Designing a minibinder against an Alteromonadaceae prolyl isomerase

The target is a peptidyl-prolyl cis-trans isomerase from Alteromonadaceae, and the starting design is a helical minibinder of 83 residues. All structures and outcomes here are computational predictions, and none comes from an assay.

Target sequence: MGKQKQKKLAKGSAGQNRNLTADFLVKYQNKEDVHGTESGLLFRIIDNSAGESPSLNHVVKVHQRILLADGTVIDDTYRKGLPEEFPLKEAIDGLKEGLQLMPAGARYEFVIPPELAWDKKGNGGKIGPNVLMVVDIRLLSFEELC

Starting design: MSLIESLREFLLRARRREREWARELGNDEEDVEARLYALIQEVFEASSSEEFRHILAKAAMFDNFSAFLRYLERRVEELEEEE

The predicted pose of the binder on its target:
Amino acid sequence: MGKQKQKKLAKGSAGQNRNLTADFLVKYQNKEDVHGTESGLLFRIIDNSAGESPSLNHVVKVHQRILLADGTVIDDTYRKGLPEEFPLKEAIDGLKEGLQLMPAGARYEFVIPPELAWDKKGNGGKIGPNVLMVVDIRLLSFEELC
Amino acid sequence: MSLIESLREFLLRARRREREWARELGNDEEDVEARLYALIQEVFEASSSEEFRHILAKAAMFDNFSAFLRYLERRVEELEEEE
Repeated sequence: MGKQKQKKLAKGSAGQNRNLTADFLVKYQNKEDVHGTESGLLFRIIDNSAGESPSLNHVVKVHQRILLADGTVIDDTYRKGLPEEFPLKEAIDGLKEGLQLMPAGARYEFVIPPELAWDKKGNGGKIGPNVLMVVDIRLLSFEELC
Repeated sequence: MSLIESLREFLLRARRREREWARELGNDEEDVEARLYALIQEVFEASSSEEFRHILAKAAMFDNFSAFLRYLERRVEELEEEE
């Protein structure tokens, strides 16, 4: 209640999305084996591994399923069978942080709040969905970005 | 129209619009970026190609519009090499 009193904003989807995000986070945090970071990133380890983790100067290769809270599917490489590759430094903040926590071979589930994605400070809800993302991701490998 | 042609057309349109809006808005990068994301939405909604729509939706995983365009350029190069 008091946490929504920063500045009078137009009513609409941004306020509704913040409420839906808060409700989802409360439920998710009640699950066993959920971890949180100082940024607000939440995660569970589905399959762990031993090995090194990538850094921002790497290109990562992953299988991933990315959903918005409303069920919209952004990506699902598990179903397609073709991995995705991208420079880690170009990803949203939640993926930057999350993938750096993972050893190669591991599979994690991340819950990325909007402020670690498209609705970071400075975008003010003008760009992309103001809603959390749920990301199931297996880090297959990584290599230095030349 | 092929997937490669659709992606190339989008890239050309996005680069053109970026220049036009940067000039128009006095290099207000935040406002130009918001318009470029609205362009993605417009093109996504107008397309009947599920494959093209799927690639456009991946904009959600990149930190900014430039990162997404670099991803698209890499994707086009990869698709051209597969042929």

On the binder's second helix, Y37 rests against target W118 and I127. On the third, H54 and K58 engage target D75, K58 also pairs with target E84, and A60 meets target W118. Binder M61 lies against target I66 and F86, and the following loop, with F62 and D63, runs past target E90. The fourth helix brings R70 and R74 to that same glutamate and Y71 to target E84. Each step alters the working design, the best so far, and is compared with it.

Step 1. The substitutions are A to H at position 34 and D to P at position 63. A34 grazes target I127, while D63 makes a backbone hydrogen bond with target E90 and salt bridges with target K96 and K120. The variant is predicted to bind far worse and is dropped. H34 meets target G124, and P63 lies against target A91 and I92. Proline has neither a charge nor an amide hydrogen, so the lost polar contacts may contribute.

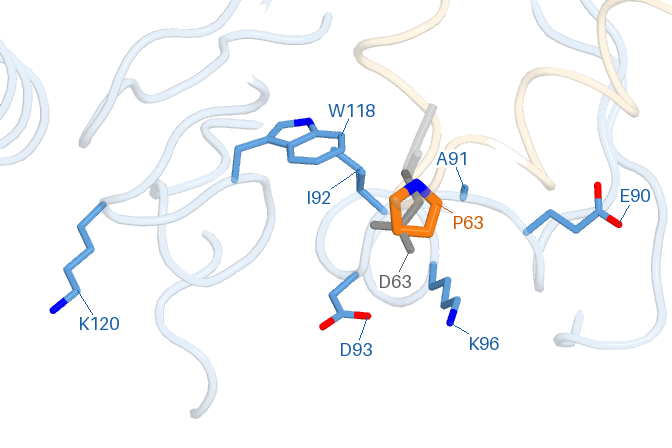
D to P at position 63 near target E90, K96 and K120, with the old side chain gray, the new one orange and target residues blue. Here and below, any dashes link polar atoms that lie close in one sampled model; the text counts only contacts that most of the models share.

Step 2. Histidine enters at three sites: E to H at position 30, K to H at position 58 and F to H at position 62. E30 brushes target N123, K58 pairs with target D75 and E84, and F62 rests on target F86 and E90. Predicted affinity decreases sharply, and the working design stands. The model cannot place this binder reliably. Short and mostly neutral, histidine is probably a poor substitute for either lysine's charge or phenylalanine's nonpolar ring.

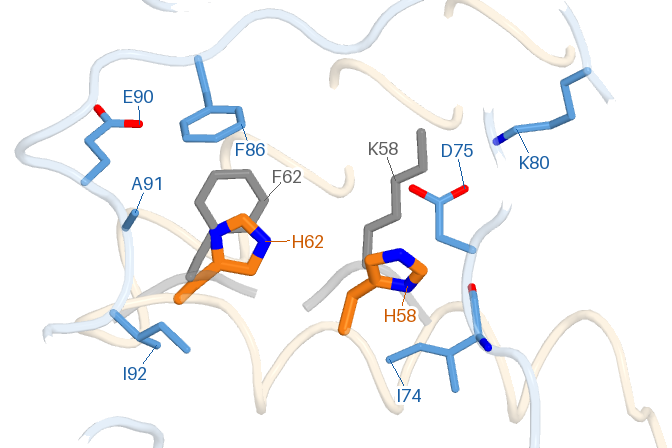
K to H at position 58 and F to H at position 62, with target D75, F86 and E90.

Step 3. Next come Y to F at position 37, A to G at position 59 and F to L at position 62. Y37 contacts target W118 and I127, A59 skims target W118, and F62 covers target F86 and E90. By the model, this variant is much less likely to bind, so it is set aside. No dependable placement emerges. Glycine may loosen the helix, and leucine may fit less well than a flat ring.

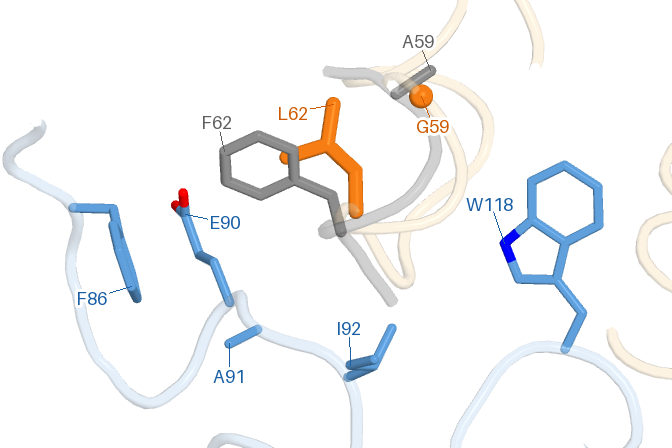
F to L at position 62 and A to G at position 59, with target F86, E90 and W118.

Step 4. This step combines Y to M at position 37, A to N at position 57 and K to E at position 58. Y37 lies on target W118 and I127, A57 is just within reach of target I74, and K58 bridges target D75 and E84. The set is predicted to be very harmful and is not kept. The binder shifts, with M37 on target W118 and both N57 and E58 on target I74. Binder Y71 loses its hydrogen bond to target E84. Reversing a charge beside two acidic residues is a likely cause.

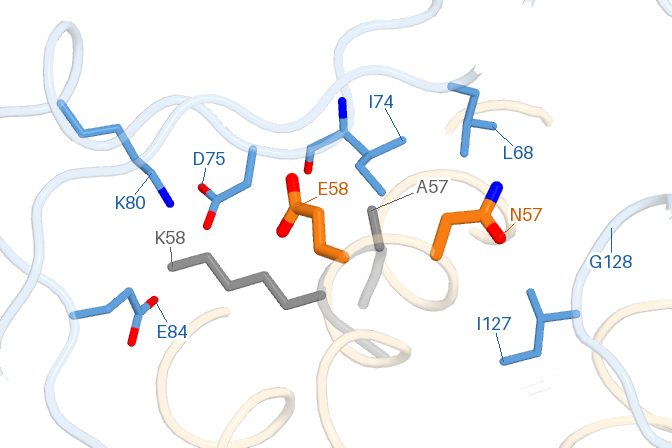
K to E at position 58 and A to N at position 57, with target I74, D75 and E84.

Step 5. The substitutions are E to D at position 30, M to I at position 61 and F to M at position 62. E30 has slight contact with target N123, M61 sits against target I66 and F86, and F62 against target F86 and E90. The result is computed to be unfavorable, and nothing carries forward. D30 gains a salt bridge with target K121, I61 touches target I66 and L95, and M62 keeps target E90. Neither I61 nor M62 packs against target F86, which may outweigh the new charge pair.

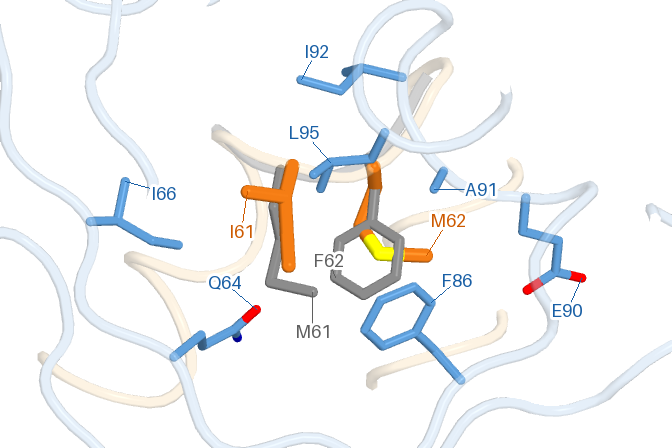
M to I at position 61 and F to M at position 62, with target I66, F86 and L95.

Step 6. Here A to S at position 59 accompanies M to I at position 61. A59 grazes target W118, and M61 contacts target I66 and F86. Predicted affinity is essentially unchanged, so the working design stays. S59 remains peripheral, while I61 meets target F86 and L95 and preserves the backbone hydrogen bond with target I92. This nonpolar patch seems to accept isoleucine, which points toward the other substitutions in step 5.

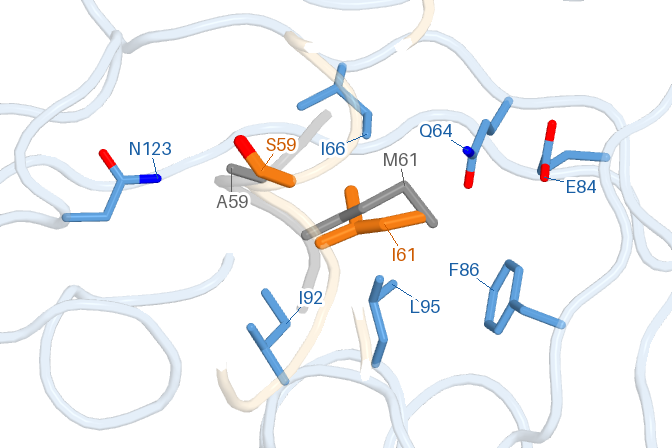
M to I at position 61 and A to S at position 59, with target F86, L95 and N123.

Step 7. The changes are E to R at position 33, Y to H at position 37 and F to I at position 62. E33 has no lasting target contact, Y37 leans on target W118 and I127, and F62 on target F86 and E90. This design is predicted to bind worse and is discarded. R33 approaches the like charge of target K120, H37 retains target W118, and I62 only skims target E90 and I92. As the binder shifts, its M61 leaves target F86 and its K58 loses the salt bridge with target D75. Poorer packing and charge matching could both contribute.

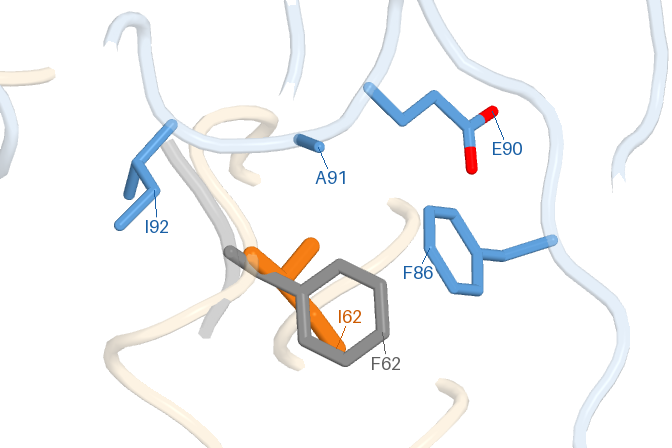
F to I at position 62, with target F86, E90, A91 and I92.

Step 8. Two nearby residues change: M to H at position 61 and D to Y at position 63. M61 packs against target I66 and F86, and D63 pairs with target K96 and K120. The pair is computed to be strongly unfavorable and is left behind. The binder's position becomes uncertain. A polar ring may suit the nonpolar patch badly, although the bulky tyrosine could also be responsible.

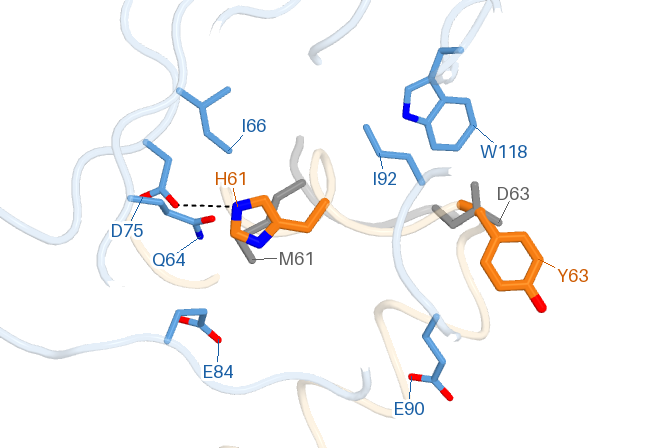
M to H at position 61 and D to Y at position 63, with target I66, E90 and I92.

Step 9. This step makes E to K at position 33 and R to Q at position 70. E33 holds no steady contact, whereas R70 forms a salt bridge with target E90. Predicted affinity decreases greatly, and the working design remains. Neither new side chain engages the target consistently. Losing the salt bridge is the most direct explanation, though the charge reversal is not tested separately.

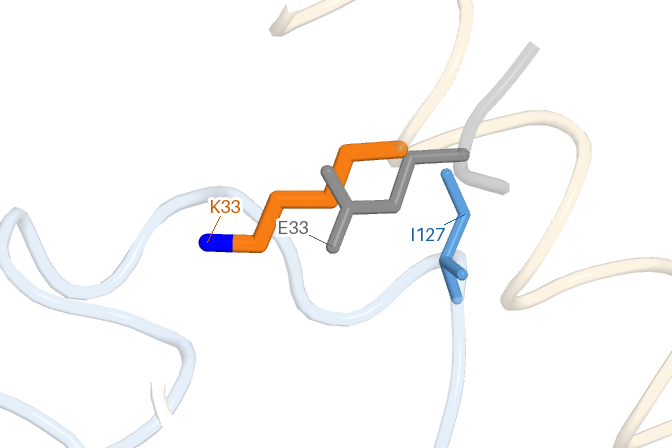
E to K at position 33, with target I127.

Step 10. Three alanines change: A to G at position 34, A to G at position 59 and A to E at position 60. A34 brushes target I127, A59 brushes target W118, and A60 rests against that tryptophan. The model rates the variant less likely to bind, and it is dropped. G34 has no stable contact, G59 makes a backbone hydrogen bond to target W118, and E60 lies against target I74 and I127. A charge among isoleucines is probably costly, as are glycines in helices.

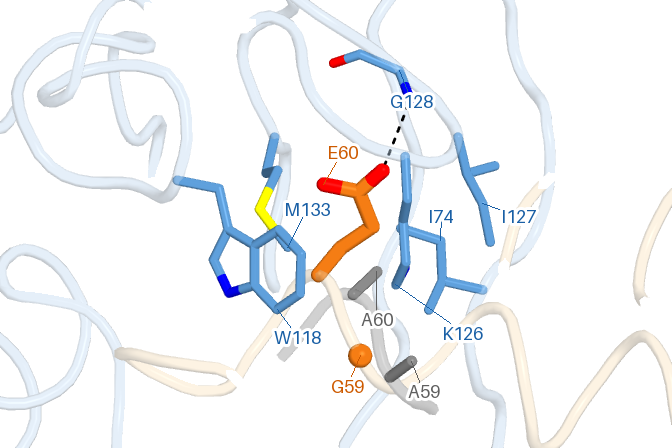
A to E at position 60 and A to G at position 59, with target I74, W118 and I127.

Step 11. The substitutions are Q to K at position 41 and A to V at position 60. Q41 has no persistent contact, and A60 touches target W118. The variant is predicted to bind better and becomes the working design. K41 only grazes target I127, while V60 contacts both target I74 and W118. Valine plausibly fills this nonpolar space more fully, but the gain belongs to the pair.

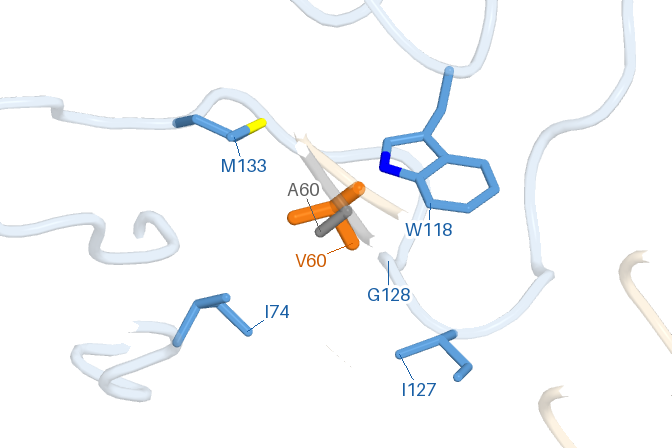
A to V at position 60, with target I74, W118 and I127.

Step 12. Now A to R at position 34 joins A to N at position 57. In the working design, A34 skims target N123 and K126, and A57 rests on target I74. The pair is predicted to be harmless but brings no clear gain, and it is not adopted. R34 finds no steady partner and N57 keeps the contact with target I74, so the interface seems little altered.

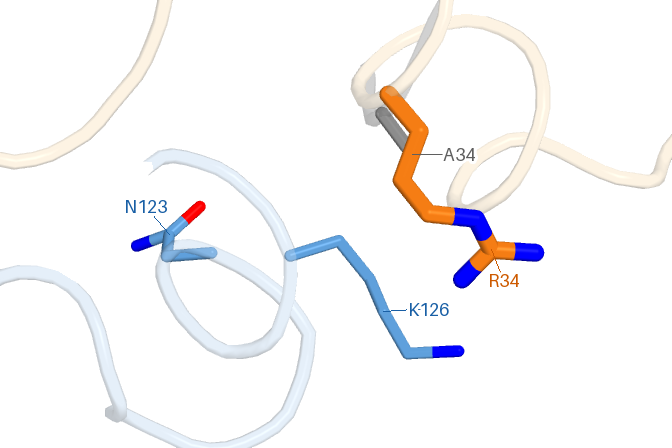
A to R at position 34, with target N123 and K126.

Step 13. This step combines Y to F at position 37, F to M at position 62 and D to K at position 63. Y37 lies on target W118, F62 on target F86 and E90, and D63 pairs with target K96 and K120. Predicted affinity decreases, so the working design is retained. F37 keeps its contact. K63 packs against target E90 and hydrogen-bonds to the backbone of target K89, but sits near the positive target K96. As in step 5, M62 fails to pack against target F86, a possible shared cause.

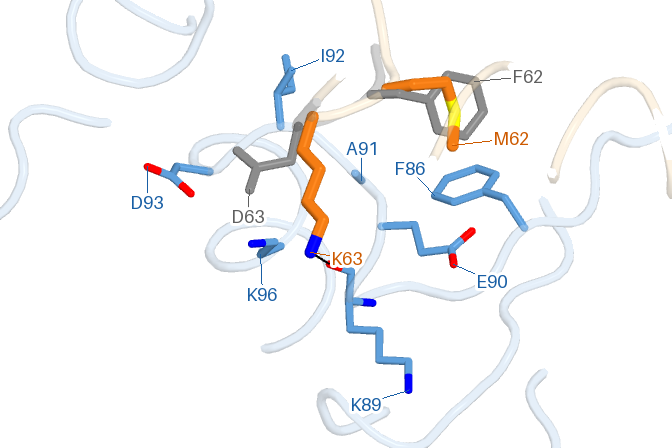
D to K at position 63 and F to M at position 62, with target F86, E90 and K96.

Step 14. The changes are V to L at position 60, F to V at position 62 and N to H at position 64. V60 contacts target I74 and W118, F62 contacts target F86 and E90, and N64 just reaches target K121. The variant is predicted to bind much worse and is rejected. The model finds no trustworthy arrangement. Valine may be too small to replace the ring, and leucine may crowd its site.

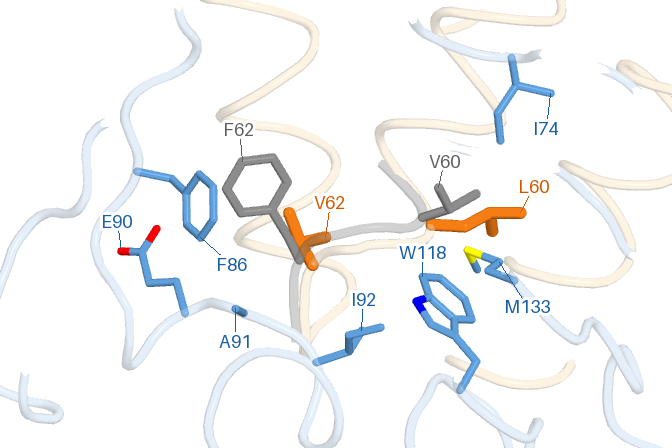
V to L at position 60 and F to V at position 62, with target I74, F86 and W118.

Step 15. The substitutions are A to R at position 34, A to N at position 57 and D to K at position 63. A34 brushes target N123 and K126, and A57 touches target I74. D63 pairs with target K96 and K120 but lies near the acidic target D93. Predicted affinity increases, and all three enter the working design. R34 now hydrogen-bonds to the backbone of target K121 and G122, and N57 to target K126. K63 packs against target E90 and keeps the backbone hydrogen bond. Since step 12 differs only at position 63, lysine makes the difference in this background. Relieving repulsion from target D93 may help, but the contacts explain this only partly, because salt bridges are lost and target K96 remains close.

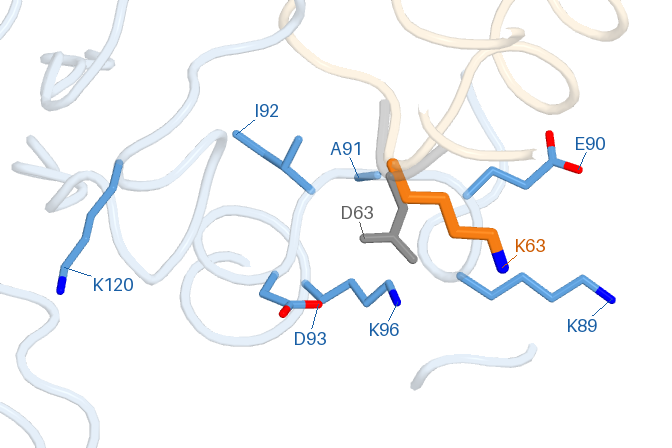
D to K at position 63, with target E90, D93, K96 and K120.

Step 16. Here the substitutions are L to I at position 7 and Y to F at position 37. L7 makes no steady target contact, and Y37 rests on target W118 and N123. The pair is computed to be about neutral and is not carried forward. I7 stays off the interface, and F37 keeps both contacts. The hydroxyl appears dispensable, suggesting that the predicted losses in steps 3 and 13 arise from other substitutions.

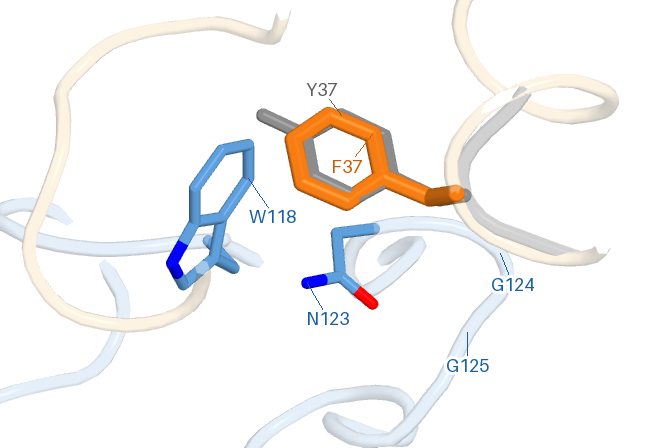
Y to F at position 37, with target W118 and N123.

The best design overall comes from step 15 and is predicted to bind better than the start, with a confidently modelled interface. It carries R34, K41, N57, V60 and K63.

Final design: MSLIESLREFLLRARRREREWARELGNDEEDVERRLYALIKEVFEASSSEEFRHILNKAVMFKNFSAFLRYLERRVEELEEEE

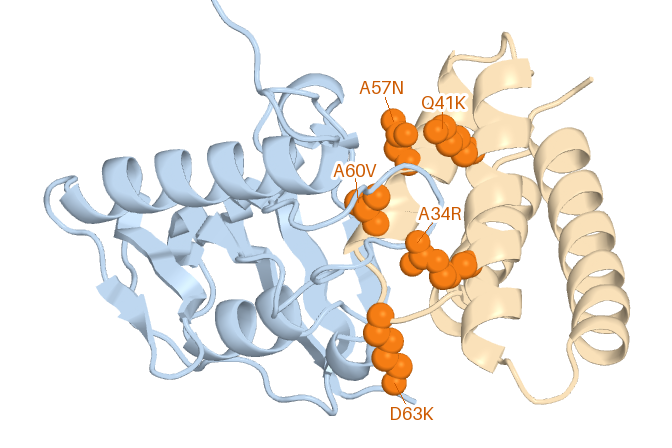
The final complex, with the target pale blue, the binder pale orange and side chains that differ from the start as orange spheres.

The predictions favor a nonpolar center on the binder: methionine or isoleucine at position 61 for the patch around target F86, valine at 60 near target W118 and I127, and tyrosine or phenylalanine at 37 against target W118. They also favor keeping F62. Every variant replacing it is predicted to bind worse, although each carries other substitutions too.

Around that center, the predictions favor positive side chains facing the target's acids, with binder K58 at target D75 and E84, and binder R70 and R74 at target E90. Lysine at position 63 is favored alongside R34 and N57, which add hydrogen bonds to the target loop spanning K121 to K126. On the evidence of combined substitutions, the changes to avoid are removing the positive charge at binder positions 58 or 70, putting charged or polar groups at 60 or 61, and placing proline or tyrosine at 63.